# Designing a minibinder against 6,7-dimethyl-8-ribityllumazine synthase

Target, 6,7-dimethyl-8-ribityllumazine synthase from Alphaproteobacteria: MSDIAPHILIVTSRYYEKIVLELEAGVEEALDRVGATYETIEVPGAFEIPAAIRMAMDAAEFDGFIGLGCVIRGETSHYDYVCGETARAMMDISLLGTPIGFGVLTVENQDQAWVRADRKQKNKGQEIVDACVAMVNLSHHFSDVDV

Starting binder: EKMTEAEAQRYSRIARNLYIKGINEIKRVKRETGGKYSAAELAYIKGAYNTAKALEKAIEERGADASEVKKRLEKLLKLFNS

The predicted pose of the binder on its target:
Amino acid sequence: MSDIAPHILIVTSRYYEKIVLELEAGVEEALDRVGATYETIEVPGAFEIPAAIRMAMDAAEFDGFIGLGCVIRGETSHYDYVCGETARAMMDISLLGTPIGFGVLTVENQDQAWVRADRKQKNKGQEIVDACVAMVNLSHHFSDVDV
Amino acid sequence: EKMTEAEAQRYSRIARNLYIKGINEIKRVKRETGGKYSAAELAYIKGAYNTAKALEKAIEERGADASEVKKRLEKLLKLFNS
Repeated sequence: MSDIAPHILIVTSRYYEKIVLELEAGVEEALDRVGATYETIEVPGAFEIPAAIRMAMDAAEFDGFIGLGCVIRGETSHYDYVCGETARAMMDISLLGTPIGFGVLTVENQDQAWVRADRKQKNKGQEIVDACVAMVNLSHHFSDVDV
Repeated sequence: EKMTEAEAQRYSRIARNLYIKGINEIKRVKRETGGKYSAAELAYIKGAYNTAKALEKAIEERGADASEVKKRLEKLLKLFNS
């Protein structure tokens, strides 16, 4: 059976635009290297990323999803609330069997975010794609077990 | 008119994803209820099957290879009826 290239939906929140655009570039390069195709949609904030994926996952168009964003700690507990609820919602979607690469940077300052997004440094975009593609492959594999 | 390679890949990918959705729902219902399907679960499984079948037909009628889609849909029916 020939492998059909996966098609990935990237859901991105660009509040920290420079950082997230660099993260997106790393993701796009990594997807290109594995022969995947993709589409990108923008949402207002990290809190909206899981909902957008949940809306899109019912369509059969996408093999997997990548959520991209950046949340930087401020003075209040807002950071903890947004990060926790975003991660919790993404986990809930994943447990339904939906392949997800989780790329919402949760950091204490902009320098930490930039180091992670920067393709010349940590290039977290690569790791996010590796995880997403691995889960797509597992989803395909286990759907065929005992069939 | 002949289907392009890109169109055939897209239709086959969508059909594969519908197959996966149908298989996973059947497995879930079998695991959780012993195979007692609600009306909503039946509609979901049948909808996935029927849409994938329409894609198979479109691939064939436009001169492309639908054999893998056919094999998957046969597997889905066998699991559903088991």

All structures and binding effects here are computed predictions, which only experiments could confirm.

## 1. What does R13F do in the binder's first helix?

Predicted binding is much weaker. In the starting parent, R13 forms salt bridges with target E61 and D63, hydrogen-bonds to E61's backbone, and lies against I4 and H7. Phenylalanine cannot supply those polar bonds, which probably explains why the candidate has no reliable placement.

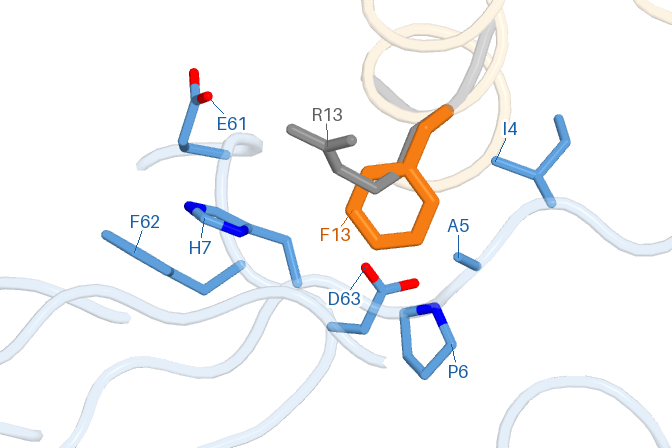
R13F overlaid on the parent's pose, with the old side chain gray, the new one orange, and target residues including I4, H7, E61 and D63 blue. Each close-up shows one of several predicted models, with close polar atoms joined by dashes; a bond that most other predictions lack is treated as absent in the text.

## 2. How does the binder fare with R16L?

It is predicted to bind more weakly. R16 pairs with target D63, hydrogen-bonds to I4's backbone and contacts H140, whereas leucine only grazes target S2. Binder R13 also loses its bonds to target E61, and new contacts elsewhere apparently fail to compensate.

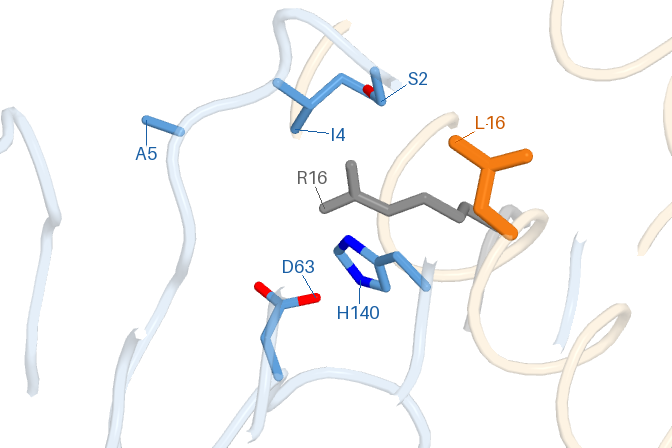
R16L beside target S2, I4, D63 and H140.

## 3. What follows from E68K and R72F in the binder's third helix?

Predicted binding is stronger, and this candidate becomes the parent. Position 68 trades contact with target M1 for a salt bridge to D3 and contact with I4. R72 had no steady partner, but F72 rests against target I4 and V145. Both charge pairing and hydrophobic packing plausibly help, though neither substitution is tested alone.

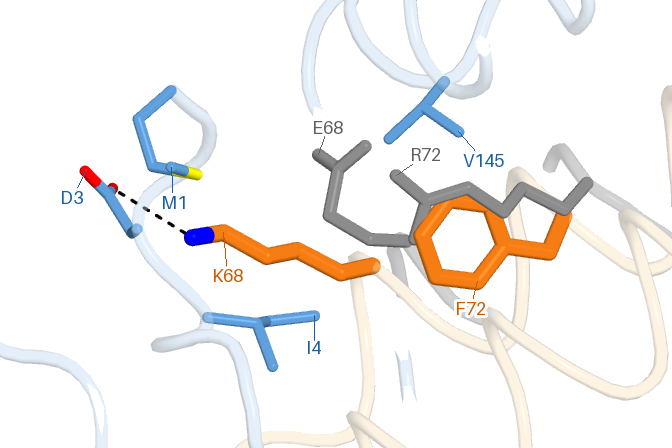
E68K and R72F with target M1, D3, I4 and V145.

## 4. What happens with N17M in the binder's first helix?

This substitution makes predicted binding far weaker. N17 hydrogen-bonds to the backbone of target A60 and F62. Methionine touches A60 and D63 without those bonds, and binder R13 loses its salt bridge to target E61. The site seems to suit a small polar side chain.

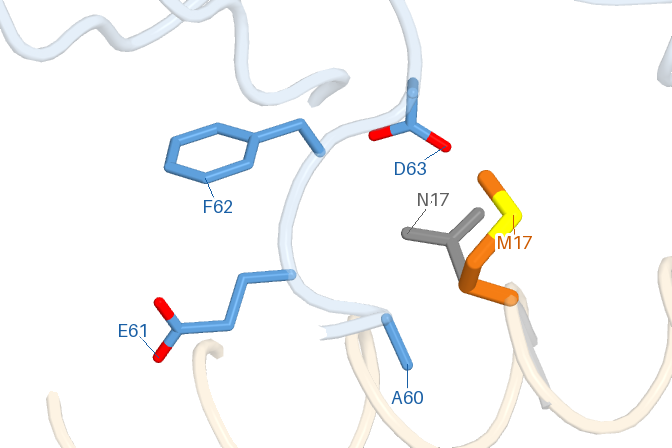
N17M near target A60, F62 and D63.

## 5. How do binder substitutions R16I and K68W act together?

The pair gives much weaker predicted binding. I16 touches target M1 and V145 but lacks arginine's bonds to I4 and D63. W68 contacts target M1 and gives up the D3 salt bridge. Hydrophobic contact appears a poor replacement for these charge pairs, though each substitution's share is unknown.

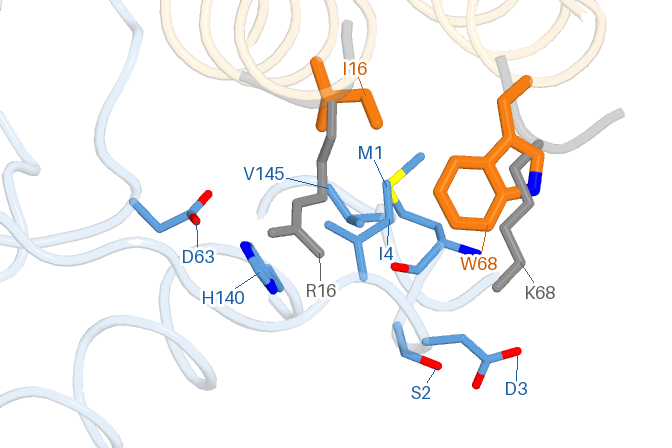
R16I and K68W among target M1, D3, I4, D63 and V145.

## 6. What comes of R10Y with L18F in the binder's first helix?

Binding is predicted to be far weaker. In the parent, R10 pairs with target E61 and L18 sits against target A60. The candidate's placement is uncertain, so the lost charge, the added bulk or both could be responsible.

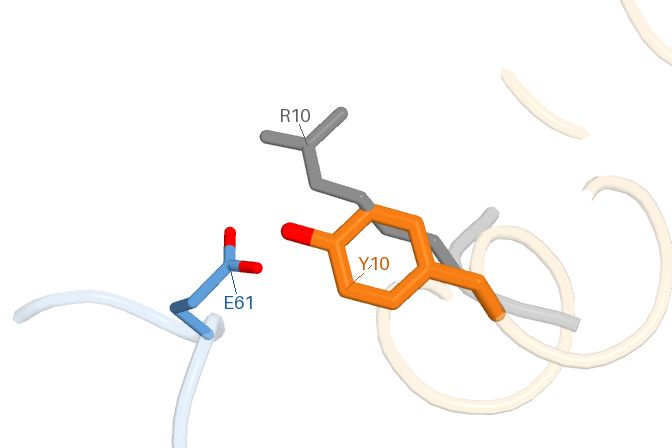
R10Y overlaid on the parent's pose, beside target E61.

## 7. Does K75M in the binder's third helix make a difference?

Predicted binding is about the same, and the parent stays. Lysine's hydrogen bond to the backbone of target D144 gives way to a glancing contact, and binder I20 loses touch with target S143. That bond to the target's tail seems to contribute little here.

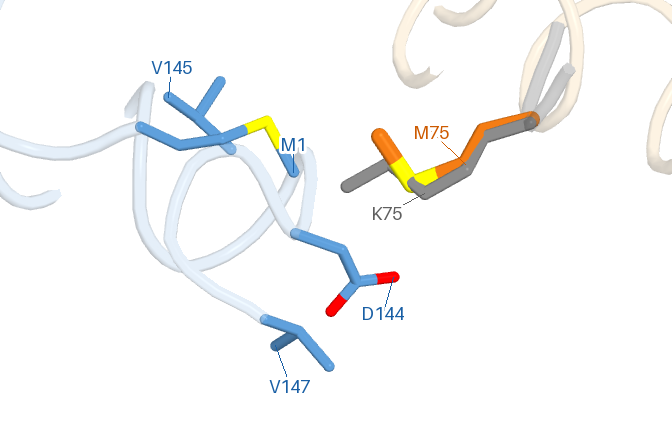
K75M near target D144, V145 and V147.

## 8. What is the effect of reversing a binder charge with R10E?

Predicted binding becomes much weaker. R10's salt bridge partner is target E61, so glutamate would put like charges together. No dependable complex emerges, and this lone substitution suggests that the charge at position 10 matters.

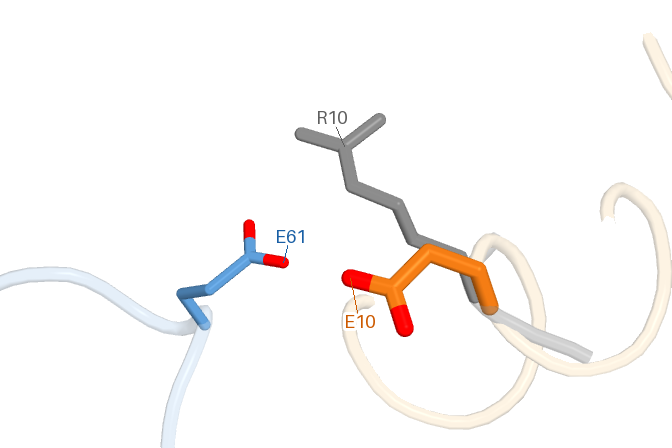
R10E superimposed on the parent's pose, with target E61.

## 9. Where do I20L and K75H leave the binder?

They leave predicted binding weaker. In the first helix, L20 keeps contact with target S143 but loses V145. H75 exchanges the backbone bond to target D144 for contacts with D146 and V147. Since methionine was tolerated at 75, the altered shape at 20 may matter, but histidine could also be responsible.

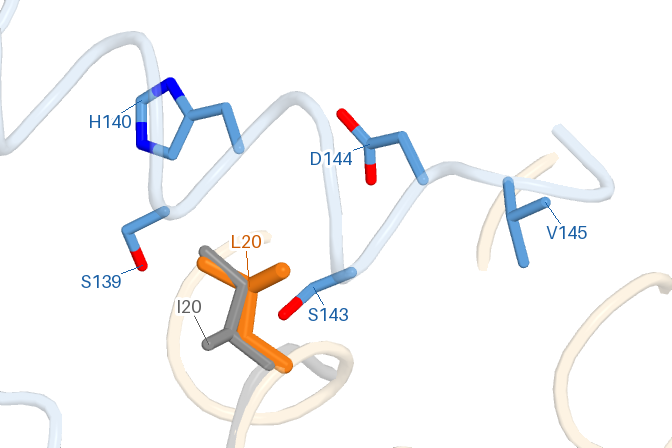
I20L alongside target S143 and V145.

## 10. How does the binder respond to N17R?

Its predicted binding is far weaker. Arginine keeps the backbone bond to target F62 but loses the one to A60. Binder R13 loses its salt bridge to target E61, and binder K21 its bond to target M57. Despite gains at target S143 and D144, the longer side chain may unsettle its neighbors, as methionine seemed to.

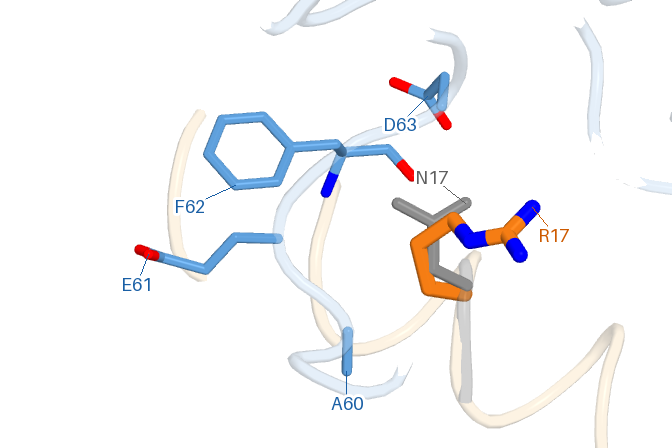
N17R next to target A60, F62 and D63.

## 11. What about N24R, farther along the binder's first helix?

The candidate shows stronger predicted binding and becomes the parent. N24 only brushes target S143, while arginine hydrogen-bonds to S139 and the backbone of G97. Its reach probably recruits partners that asparagine misses. Binder K27 also gains a salt bridge to target D144, and binder K75 gains backbone bonds to target V145 and V147.

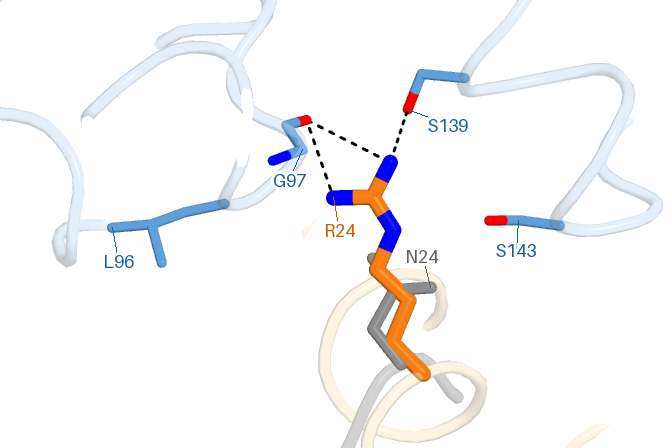
N24R with target L96, G97, S139 and S143.

## 12. What if the binder carries R16K and D65L?

Much weaker binding is predicted. Binder D65, in a loop, has no steady target contact, while R16 engages target I4, D63, H140 and V145. Lysine keeps the charge but lacks arginine's broad hydrogen-bonding group. That may matter, but with no trustworthy placement, an effect from the loop cannot be excluded.

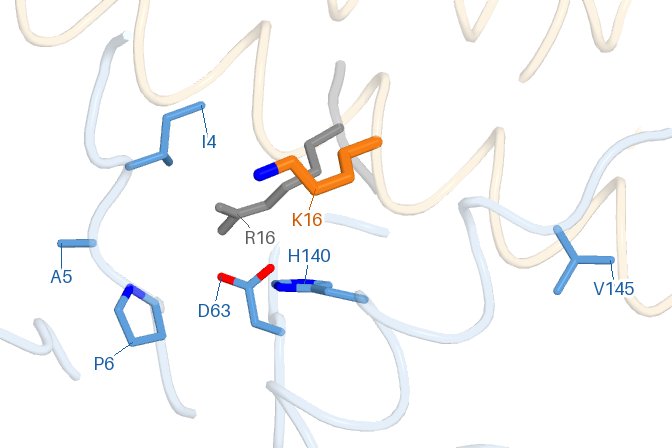
R16K amid target I4, D63, H140 and V145.

## 13. How do Q9F and I14V play out in the binder's first helix?

Together they make predicted binding far weaker. Q9 hydrogen-bonds to the backbone of target D3 and A5, and I14 leans on target A60 and E61. Phenylalanine's side chain cannot form those bonds, and valine offers less surface. Either could explain why the candidate finds no convincing fit.

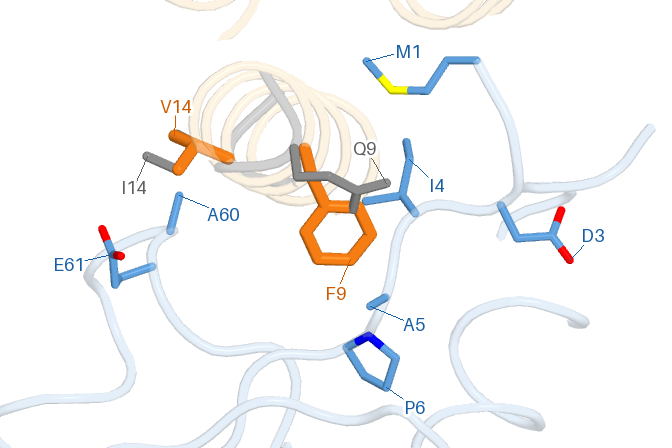
Q9F and I14V overlaid on the parent's pose, near target D3, A5, A60 and E61.

## 14. What results from combining binder N17R with Y19V?

Predicted binding is much weaker. The parent's N17 bonds to the backbone of target A60, while its Y19 bonds to that of target S143 and touches V145. The candidate cannot be placed reliably. N17R already hurt an earlier parent, so the cost of losing tyrosine is unclear.

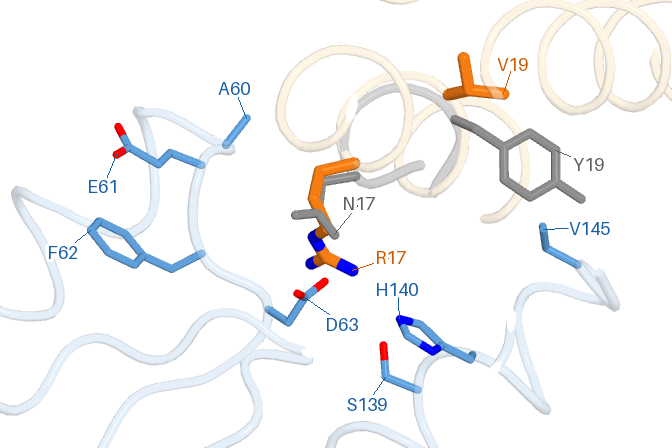
N17R and Y19V with target A60, D63, H140 and V145.

## 15. Does K21R in the binder's first helix change anything?

Predicted binding is essentially unchanged, so the parent is kept. Arginine preserves lysine's backbone bonds to target M57 and D58 and its contact with A60, and adds a bond to A59. Either positive hydrogen-bond donor appears sufficient.

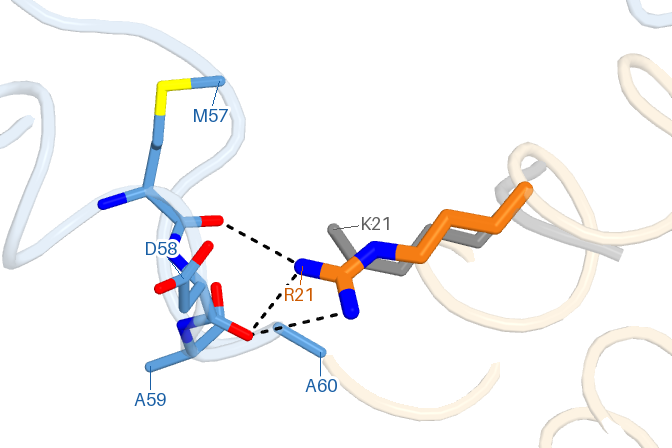
K21R beside target M57, D58, A59 and A60.

## 16. What do Q9W and K27F do to the binder?

The result is far weaker predicted binding. W9 merely skims target D3 and I4, without glutamine's backbone bonds. F27, late in the first helix, loses lysine's bonds to target F142 and D144. Binder K75 gains a salt bridge to target D144 but loses its V145 and V147 bonds. The lost polar links probably matter, though the substitutions cannot be separated.

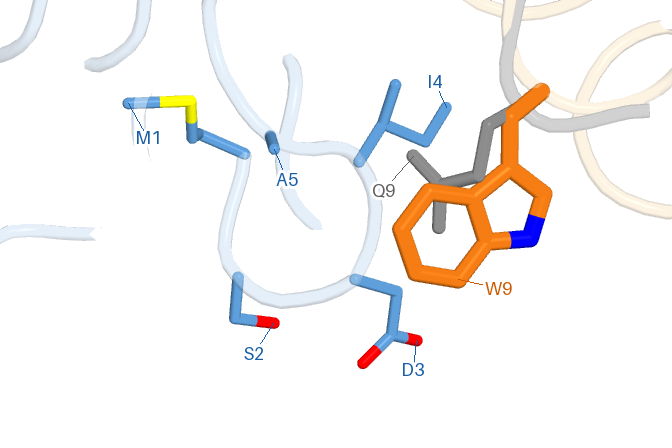
Q9W near target D3, I4 and A5.

## 17. How does the binder take to K21E?

It is expected to bind much more weakly. K21 donates hydrogen bonds to the backbone of target M57 and D58. Glutamate cannot do so and may be repelled by this acidic stretch, consistent with the lack of a well-defined complex.

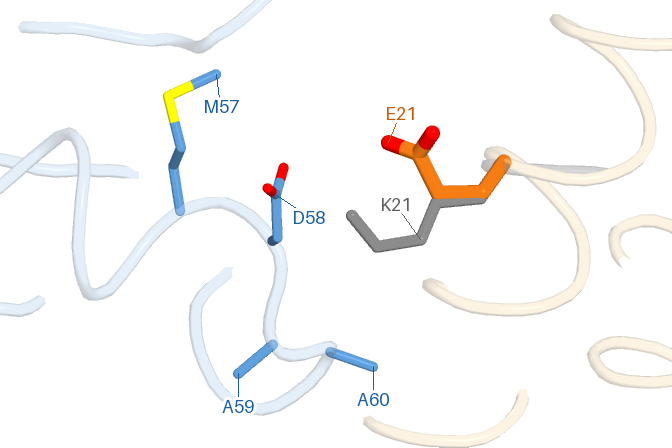
K21E laid over the parent's pose, with target M57, D58 and A60.

## 18. What does binder substitution L18M bring?

Predicted binding stays about level, and the parent is retained. Methionine rests against target A60 as leucine does, suggesting that either flexible hydrophobic side chain serves. Elsewhere, binder Y19 gains a backbone bond to target D144, while binder K21 loses its bond to target M57.

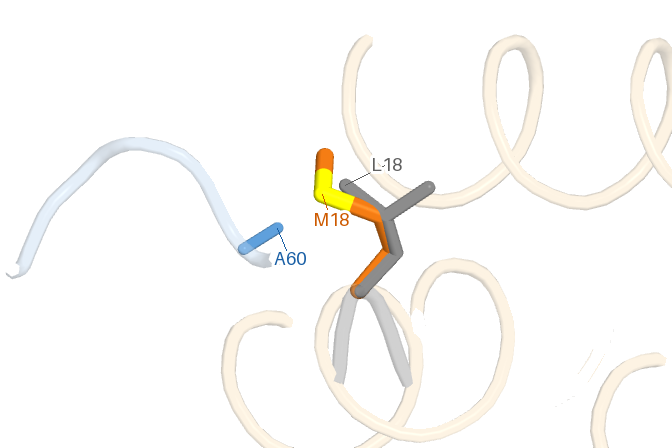
L18M against target A60.

## Which design comes out best, and what does this target want?

Candidate 11, carrying E68K, R72F and N24R, is best overall, with stronger predicted binding than the start and a confidently modelled interface.

Final binder: EKMTEAEAQRYSRIARNLYIKGIREIKRVKRETGGKYSAAELAYIKGAYNTAKALEKAIEERGADASKVKKFLEKLLKLFNS

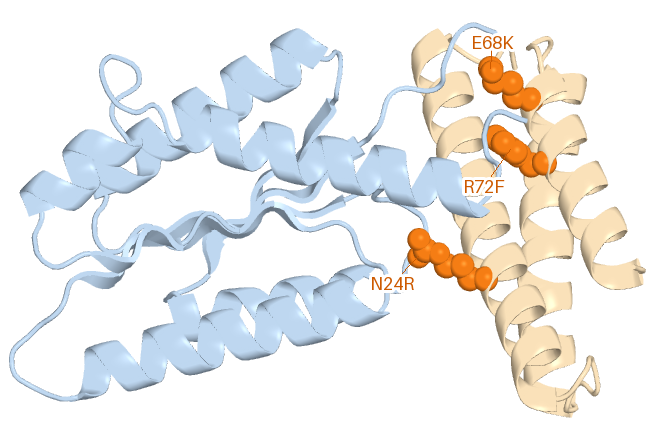
The final complex, with the target pale blue, the binder pale orange and the substituted side chains as orange spheres.

The predictions favor a first helix that presents positive side chains to the target's acidic loop. Binder R10, R13 and R16 pair with target E61 and D63, while lysine or arginine at 21 bonds to the nearby backbone. They also favor a compact asparagine at 17 and a long arginine at 24 that reaches target G97 and S139. Binder Q9, I14, Y19, I20 and K27 look worth keeping, though the evidence comes only from paired substitutions.

On the binder's third helix, the favored combination is positive K68 near target D3 and aromatic F72 against target I4 and V145. Binder positions 18 and 75 tolerate methionine. The predictions argue against acidic residues at 10 or 21, long side chains at 17, and hydrophobic replacements for the arginines at 13 and 16.